# Minibinder design against a catechol 2,3-dioxygenase-like enzyme

The target is a catechol 2,3-dioxygenase-like lactoylglutathione lyase family enzyme from Bacteroidota.

Target sequence: MITGLYETHIYVENLQNSIAFYKNILGLEQCRYEEDRKIAFFWIGKPQEAMLGLWEKPKNEIDKRHFAFRCDKEYILNESVDFLKAHDLKPYNFLKNGSEQPMVFAWMPAVAIYFLDPDGHQLEFISILEGNARPELGVISFEEWERIKT

Starting binder sequence: SEYDYEGMTLAEKAALVREFYEAAGPNKEATELAAEINMIIYGLVQTGRWEDDEDPEAVERRARIDRLLDQLLQVVRSQ

Structure prediction before any mutation:
Amino acid sequence: MITGLYETHIYVENLQNSIAFYKNILGLEQCRYEEDRKIAFFWIGKPQEAMLGLWEKPKNEIDKRHFAFRCDKEYILNESVDFLKAHDLKPYNFLKNGSEQPMVFAWMPAVAIYFLDPDGHQLEFISILEGNARPELGVISFEEWERIKT
Amino acid sequence: SEYDYEGMTLAEKAALVREFYEAAGPNKEATELAAEINMIIYGLVQTGRWEDDEDPEAVERRARIDRLLDQLLQVVRSQ
Repeated sequence: MITGLYETHIYVENLQNSIAFYKNILGLEQCRYEEDRKIAFFWIGKPQEAMLGLWEKPKNEIDKRHFAFRCDKEYILNESVDFLKAHDLKPYNFLKNGSEQPMVFAWMPAVAIYFLDPDGHQLEFISILEGNARPELGVISFEEWERIKT
Repeated sequence: SEYDYEGMTLAEKAALVREFYEAAGPNKEATELAAEINMIIYGLVQTGRWEDDEDPEAVERRARIDRLLDQLLQVVRSQ
């Protein structure tokens, strides 16, 4: 029986640049580095919970991927936008409507914010919200979600 | 239709869904139509090919959104 997703791997053009991004900006703990194979692995969350693997490849072999990191709701709402902008990253929402603020997928429900890594992989900070799914509401602000939920 | 859906972005259509849903008031048909439209929009954004006029599935999904928006508008008018 499958109980979860343990690891995912992405291709990157410059391994050292991506190590700096995932380790020093996003704060992931590096658990493996192999210079000869041009790879670096990182724990996501506590050690042994999940892994991200980086593999150095020529630019023309890199297909852009999407994955999401679970984060605390309060971090996403109160800190994530300023954090991303302080590191010269551009936050955006799912509909790409020009807002830089986190938005709620009312059908999950979850609050999320998006940004790109150095190779254009689409990254996401996400937190599952309490309450019943409201798929008729689509993608809305957190302020509106809280007003409806309560 | 009174609305030029073909000239709208998916974000603008999502805003229309919300506007029509709120105008219709509480009822099962409006809830189901709004939910269906929003899930089609979500799926199109996920694929990244929603504007591809040569992708038959993307063309069909966009047309379905527009037909469902008209149905939701009819629910509003029947109130």

Every structure and binding outcome described here comes from a predictive model, and none has been measured.

## The P135–G138 segment and the binder's periphery

The first variant carries the swaps Y21Q and N38K. Y21, in the binder's first helix, lies against target E136 and L137, while N38, in the second helix, hydrogen-bonds to the backbone of target P135 and E136 and rests against G138. The variant is a far poorer predicted binder, and the starting design remains the incumbent, the best design so far. No reliable complex is modelled. Losing an aromatic surface and a short backbone-binding amide could each be costly, and their effects cannot be separated here.

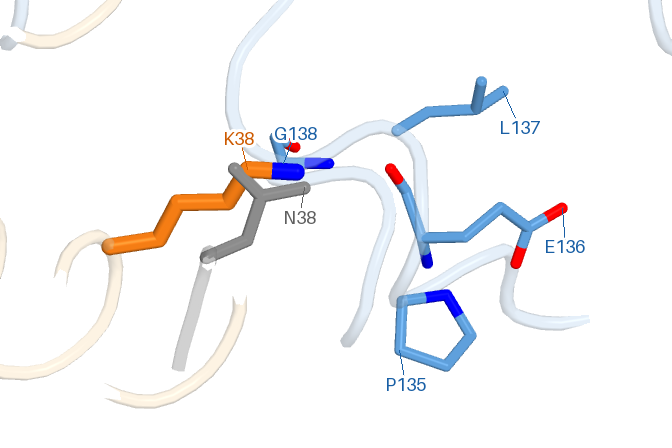
N38K beside target P135, E136, L137 and G138, with the old side chain in gray, the new one in orange and target residues in blue. Here and below, any dashes link polar atoms that lie close in one sampled model; the description keeps to bonds found in a majority of the models.

E19R reverses the charge of a first-helix residue that has no lasting contact with the target. The prediction is essentially unchanged, and the swap is not kept. The arginine also finds no partner, which probably explains the indifference.

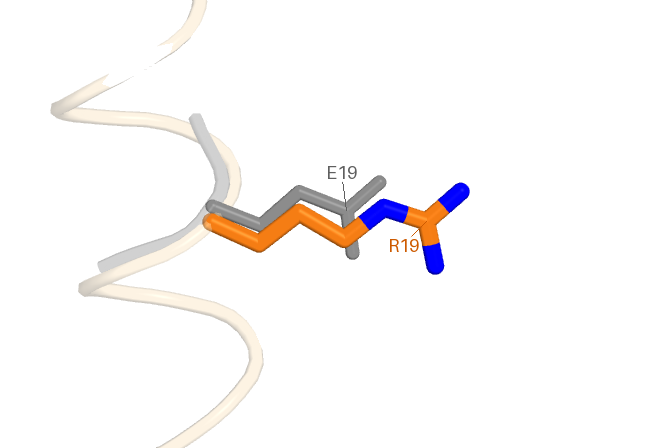
E19R, with no target residue near enough to be drawn.

The next variant combines A11P, K28P and R64E, one in each binder helix. A11 only grazes target L95 and N97, and the other two lie away from the interface. It comes out ahead in the prediction and becomes the incumbent, carrying all three swaps forward. P11 grazes the same residues, while P28 and E64 form no persistent contact. Proline can stiffen the beginning of a helix, but the contacts neither explain the gain nor assign it to one swap.

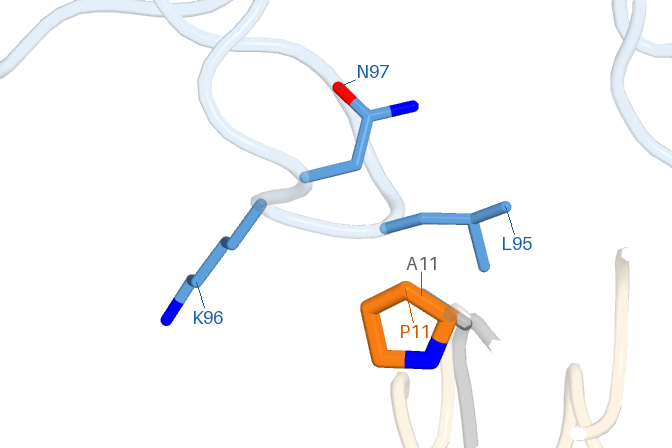
A11P near target L95, K96 and N97.

A34N and V45N put amides in place of nonpolar side chains on the second helix, where A34 meets target E136 and V45 meets target F94. The pair is computed to be unfavorable and is dropped. N45 stays against F94 and hydrogen-bonds to its backbone, but N34 leaves the target and the binder shifts. Binder A14 now touches N97, R18 bonds to the N97 backbone, and Y21 bonds to E144. Meanwhile R18 loses its salt bridge to E144, and both Y21 and T31 lose E136. The added hydrogen bonds apparently do not compensate for the disturbed fit around E136.

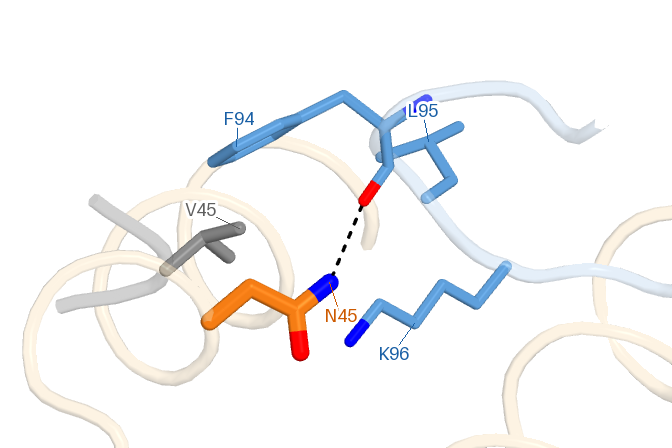
V45N with target F94, L95 and K96.

R77Q removes a positive charge from the binder's third helix, at a site that does not engage the target. The variant is level with the incumbent in the prediction and is not retained. Q77 is equally uninvolved, so this charge seems to matter little.

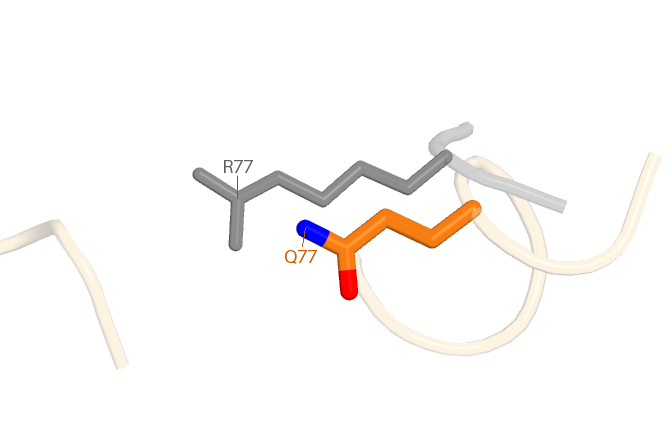
R77Q, with no target residue within drawing range.

## The second helix along E136, W107 and F94

A34R replaces the methyl group that sits against target E136 with a long cationic side chain. This variant falls far behind in the prediction and is discarded. The model cannot place it on the target with confidence. Although arginine might seem a natural partner for glutamate, the helix probably approaches too closely here to accommodate it.

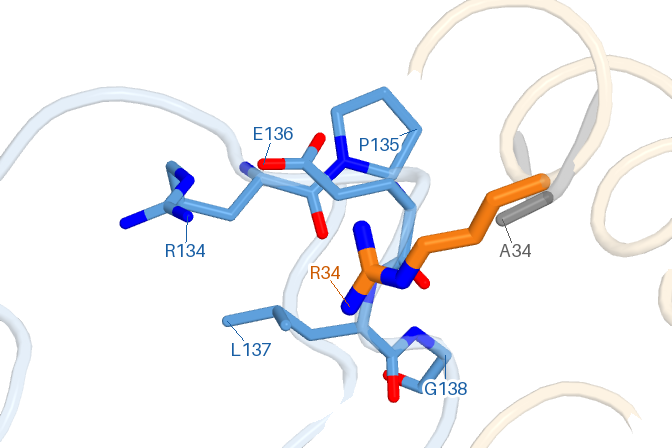
A34R laid onto the earlier design's pose, beside target R134, P135, E136, L137 and G138.

In the variant with N38H and Q46E, the swaps replace the asparagine bonded to the target's P135 and E136 backbone and a glutamine that only brushes target H66 and F94. It is a poorer predicted binder, so the incumbent stands. H38 keeps the bond to E136 and touches E136, L137 and G138, but the bond to P135 is gone, and binder M39 loses target W107. E46 still brushes F94. The bulkier ring may imitate asparagine only in part while displacing its neighbor, though the new charge at 46 could also contribute.

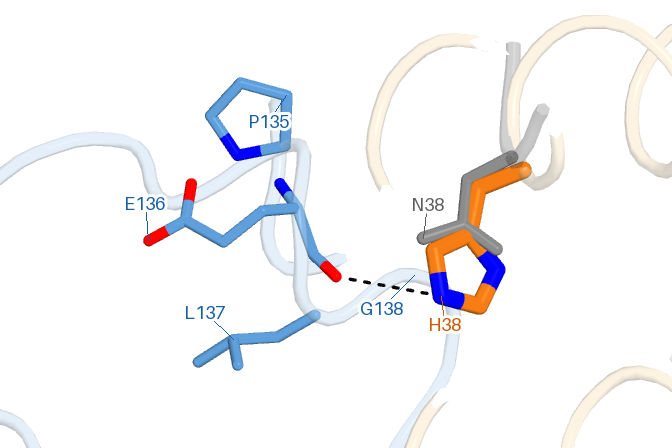
N38H with target P135, E136, L137 and G138.

A34N is now made alone, again replacing the alanine against target E136. The swap is computed to be strongly unfavorable and is rejected. No dependable binding arrangement emerges. Even a modest polar side chain thus appears to fit badly, and this swap could account for the earlier loss alongside V45N, although that pair fared less badly.

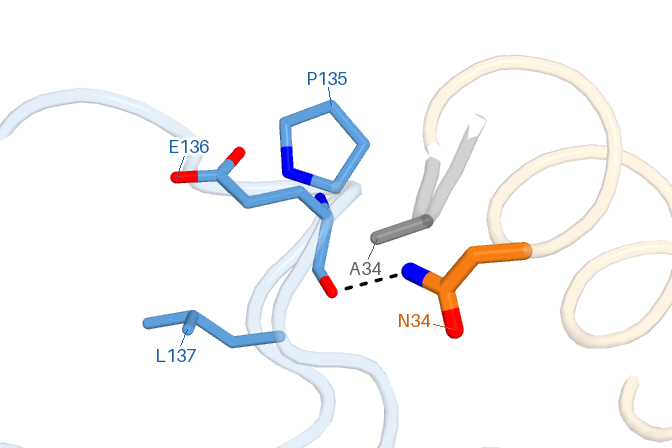
A34N next to target P135, E136 and L137.

M39Y and Y42I move an aromatic ring one turn along the second helix. M39 ordinarily lies against target W107, and Y42 against F94, F105 and W107. The prediction puts the variant behind the incumbent, and neither swap is kept. Y39 retains W107 and adds P135, while I42 retains F94 and reaches V139 but gives up F105 and W107. A short, branched side chain probably cannot span this aromatic patch, though M39Y is not assessed separately.

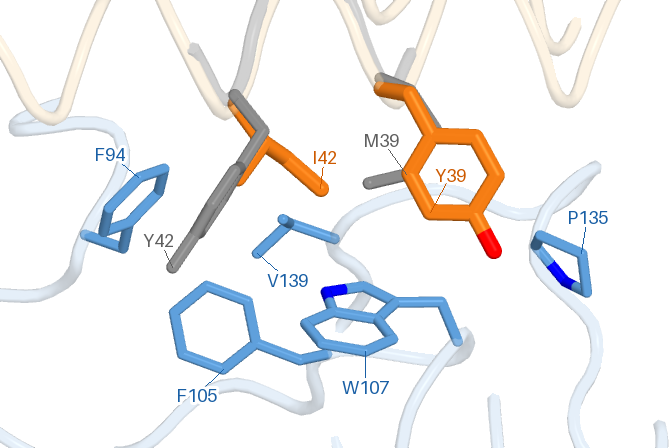
Y42I and M39Y among target F94, F105, W107, P135 and V139.

A34Y and A35L enlarge adjacent binder alanines, the first touching target E136 and the second P135 and E136. The result is a much poorer predicted binder, which is set aside. It has no well-defined position on the target. Crowding is the likely cause, but since other swaps at 34 suffice for a large loss, little can be concluded about L35.

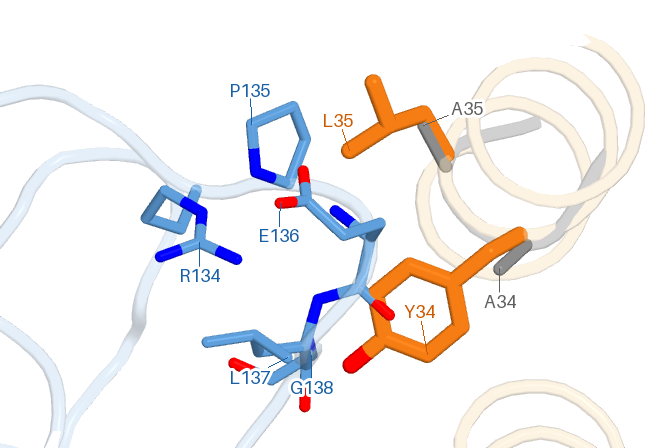
A35L and A34Y laid onto the earlier design's pose, with target R134, P135, E136, L137 and G138.

Y42R exchanges the tyrosine spanning target F94, F105 and W107 for arginine. It comes out far behind in the prediction, and Y42 stays. R42 still meets F94 and W107 but misses F105. Arginine can stack against aromatic rings, yet a flexible, charged group seems a weak substitute for a broad ring on this nonpolar surface.

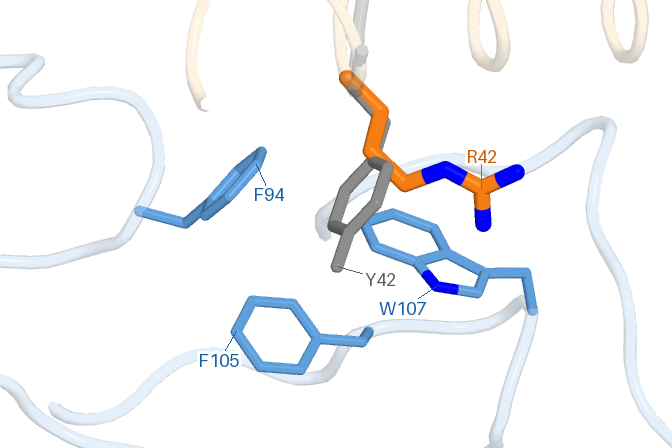
Y42R with target F94, F105 and W107.

## The first helix and its neighbors

E19R returns, this time in the incumbent containing P11, P28 and E64, where E19 still makes no sustained target contact. Here the swap is computed to be favorable, and it enters the incumbent. R19 does not engage the target either, so the contacts offer no explanation. The contrast with its earlier neutral result may reflect the changed background or variability in the prediction.

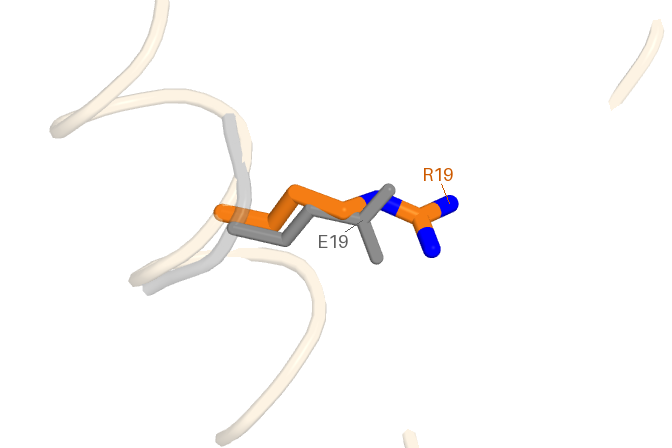
E19R, drawn without target residues because none is close enough.

Y21F, T31V and Y42H are made together. Y21 lies against target E136 and L137, T31 against E136, and Y42 against F94, F105 and W107. The combination is a far poorer predicted binder and is not adopted. Each new side chain keeps its predecessor's partners, but binder L10 loses target L95 and R18 loses L137. The smaller, more polar histidine may cover the aromatic patch less well, consistent with the other swaps at 42, although the hydroxyl groups removed at 21 and 31 could matter too.

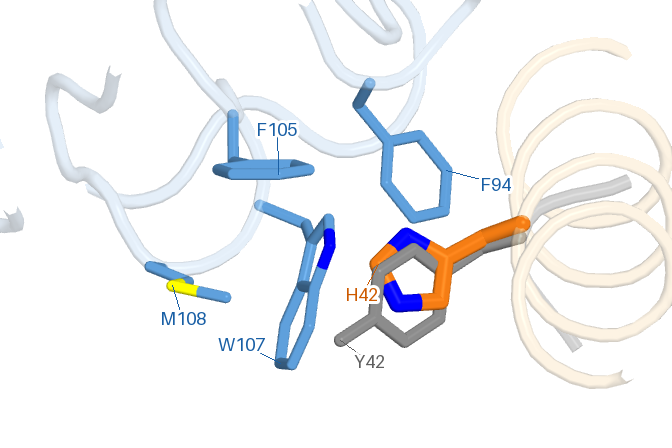
Y42H beside target F94, F105, W107 and M108.

P11A restores the original alanine where the proline now touches target N97, and E22D shortens a first-helix acid that has no regular target contact in the incumbent. This variant is a better predicted binder and takes over as incumbent with both swaps. A11 keeps N97 and D22 remains unengaged, while on the second helix Y42 gains target M108 and Q46 settles against F94. A subtle reseating may explain the gain, which belongs to the pair. Proline at 11 is evidently dispensable in this background.

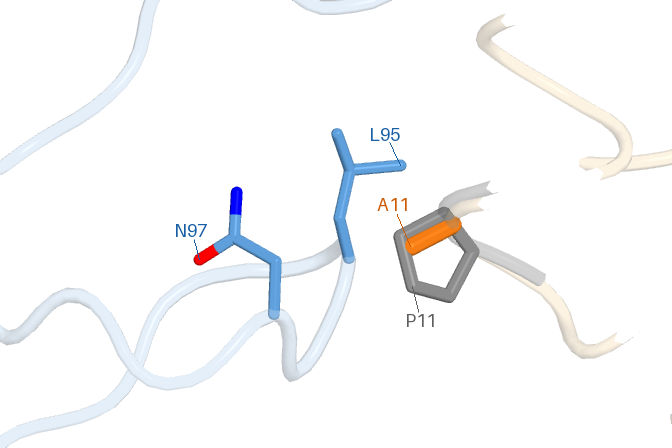
P11A near target L95 and N97.

Y21D and A34T both alter residues facing target E136, with Y21 also covering L137. The prediction places this variant far behind, and the incumbent is unchanged. T34 maintains contact with E136 and binder A14 picks up target L95, but D21 scarcely reaches E136 and loses L137. Aspartate removes the ring and brings a negative charge toward a glutamate, a plausible double penalty. The branched threonine may add crowding.

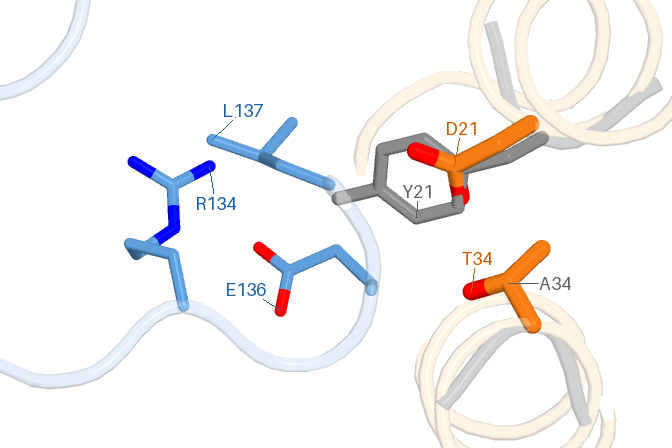
Y21D and A34T with target R134, E136 and L137.

## A binder loop and the interface core

E51D shortens an acidic residue in a binder loop that stays clear of the target. The computed effect is neutral, and E51 is retained. D51 also stays clear and preserves the charge, so little change would be expected.

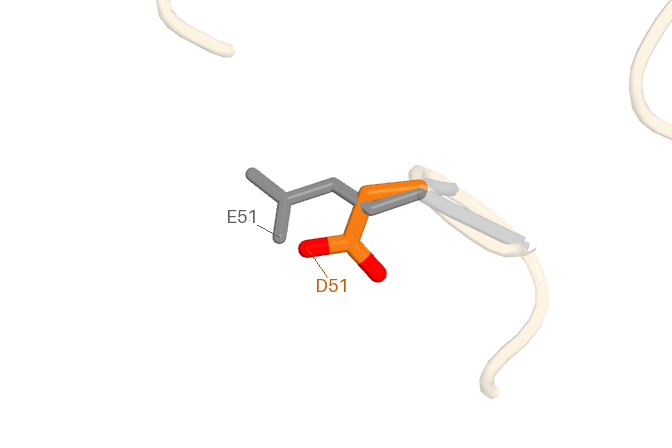
E51D, with no target residue close enough to appear.

N38D converts the amide bonded to the backbone of target P135 and E136 into a carboxylate of nearly the same shape. The swap is computed to be highly unfavorable and is not carried forward. D38 loses both bonds and instead bonds to the backbone of G138, against which it still rests. New contacts appear from binder A14 to target L95 and from I41 to F94, along with a hydrogen bond from Q46 to H66. These apparently cannot replace the amide, which can donate hydrogen bonds to backbone carbonyls as a charged aspartate cannot. The nearby E136 may also repel the new charge.

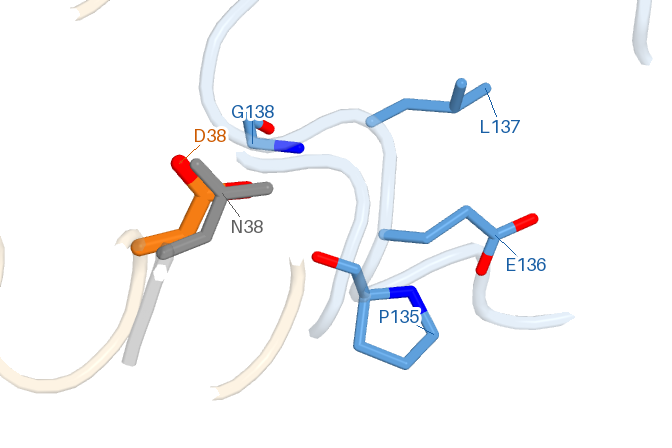
N38D with target P135, E136, L137 and G138.

L10I, A34K and M39H change binder residues that touch target L95, E136 and W107, respectively. The variant is a much poorer predicted binder, and all three swaps are dropped. The model settles on no credible complex. Lysine at 34 is the likeliest cause, given the results for arginine and asparagine there, but the other swaps are not cleared.

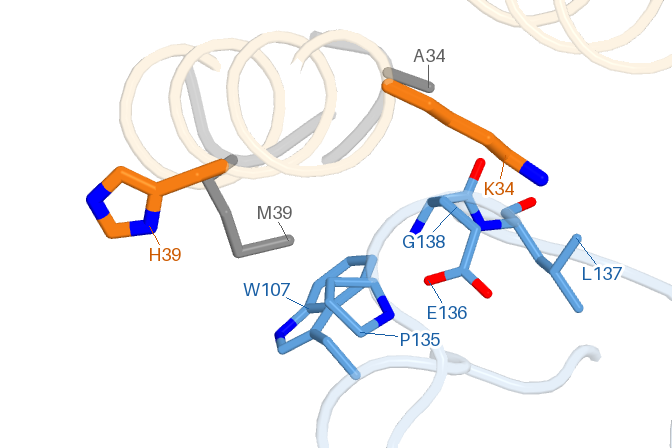
A34K and M39H laid onto the earlier design's pose, with target W107, P135, E136, L137 and G138.

## The resulting design

The best design overall is the incumbent formed by P11A and E22D. It differs from the start by E19R, E22D, K28P and R64E, and is a far better predicted binder with a confidently modelled interface. None of these four residues touches the target persistently, so their benefit is presumably indirect.

Final binder sequence: SEYDYEGMTLAEKAALVRRFYDAAGPNPEATELAAEINMIIYGLVQTGRWEDDEDPEAVERRAEIDRLLDQLLQVVRSQ

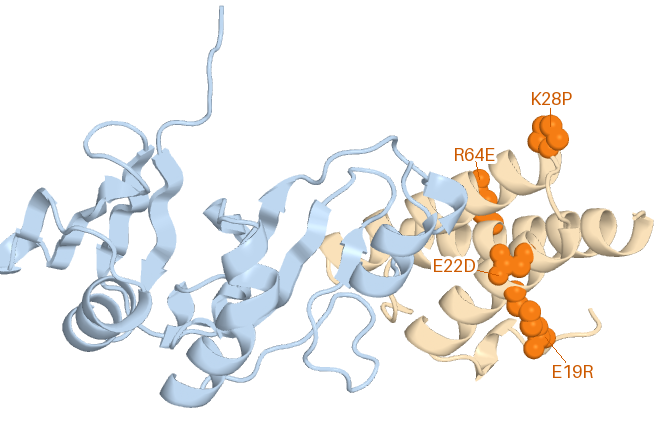
The whole final complex, with the target in pale blue, the binder in pale orange and side chains that differ from the start as orange spheres.

## What the target asks of a binder

At the target's P135–G138 segment, the predictions favor close approach and hydrogen bonding to the backbone. Binder position 34 is best left as alanine, since every larger residue tried belongs to a variant that falls behind, with arginine and asparagine each doing so alone. Position 38 favors the compact, neutral amide of asparagine. A35 and T31 complete this surface and Y21 covers E136 and L137, though these three are changed only alongside other swaps.

At the aromatic patch of target F94, F105 and W107, the predictions favor a broad ring at binder position 42, where tyrosine also reaches M108. It is flanked by nonpolar M39 against W107 and V45 against F94, with Q46 touching F94 and hydrogen-bonding to target Y114. On the first helix, L10 and A11 meet target L95 and N97, while R18 lies against L137 and forms a salt bridge with E144.

The modelled results argue against bulk at 34, charge at 38 or 42, and probably a short polar residue at 21. They favor preserving these interface side chains and varying positions outside the contact surface, where all the retained swaps lie.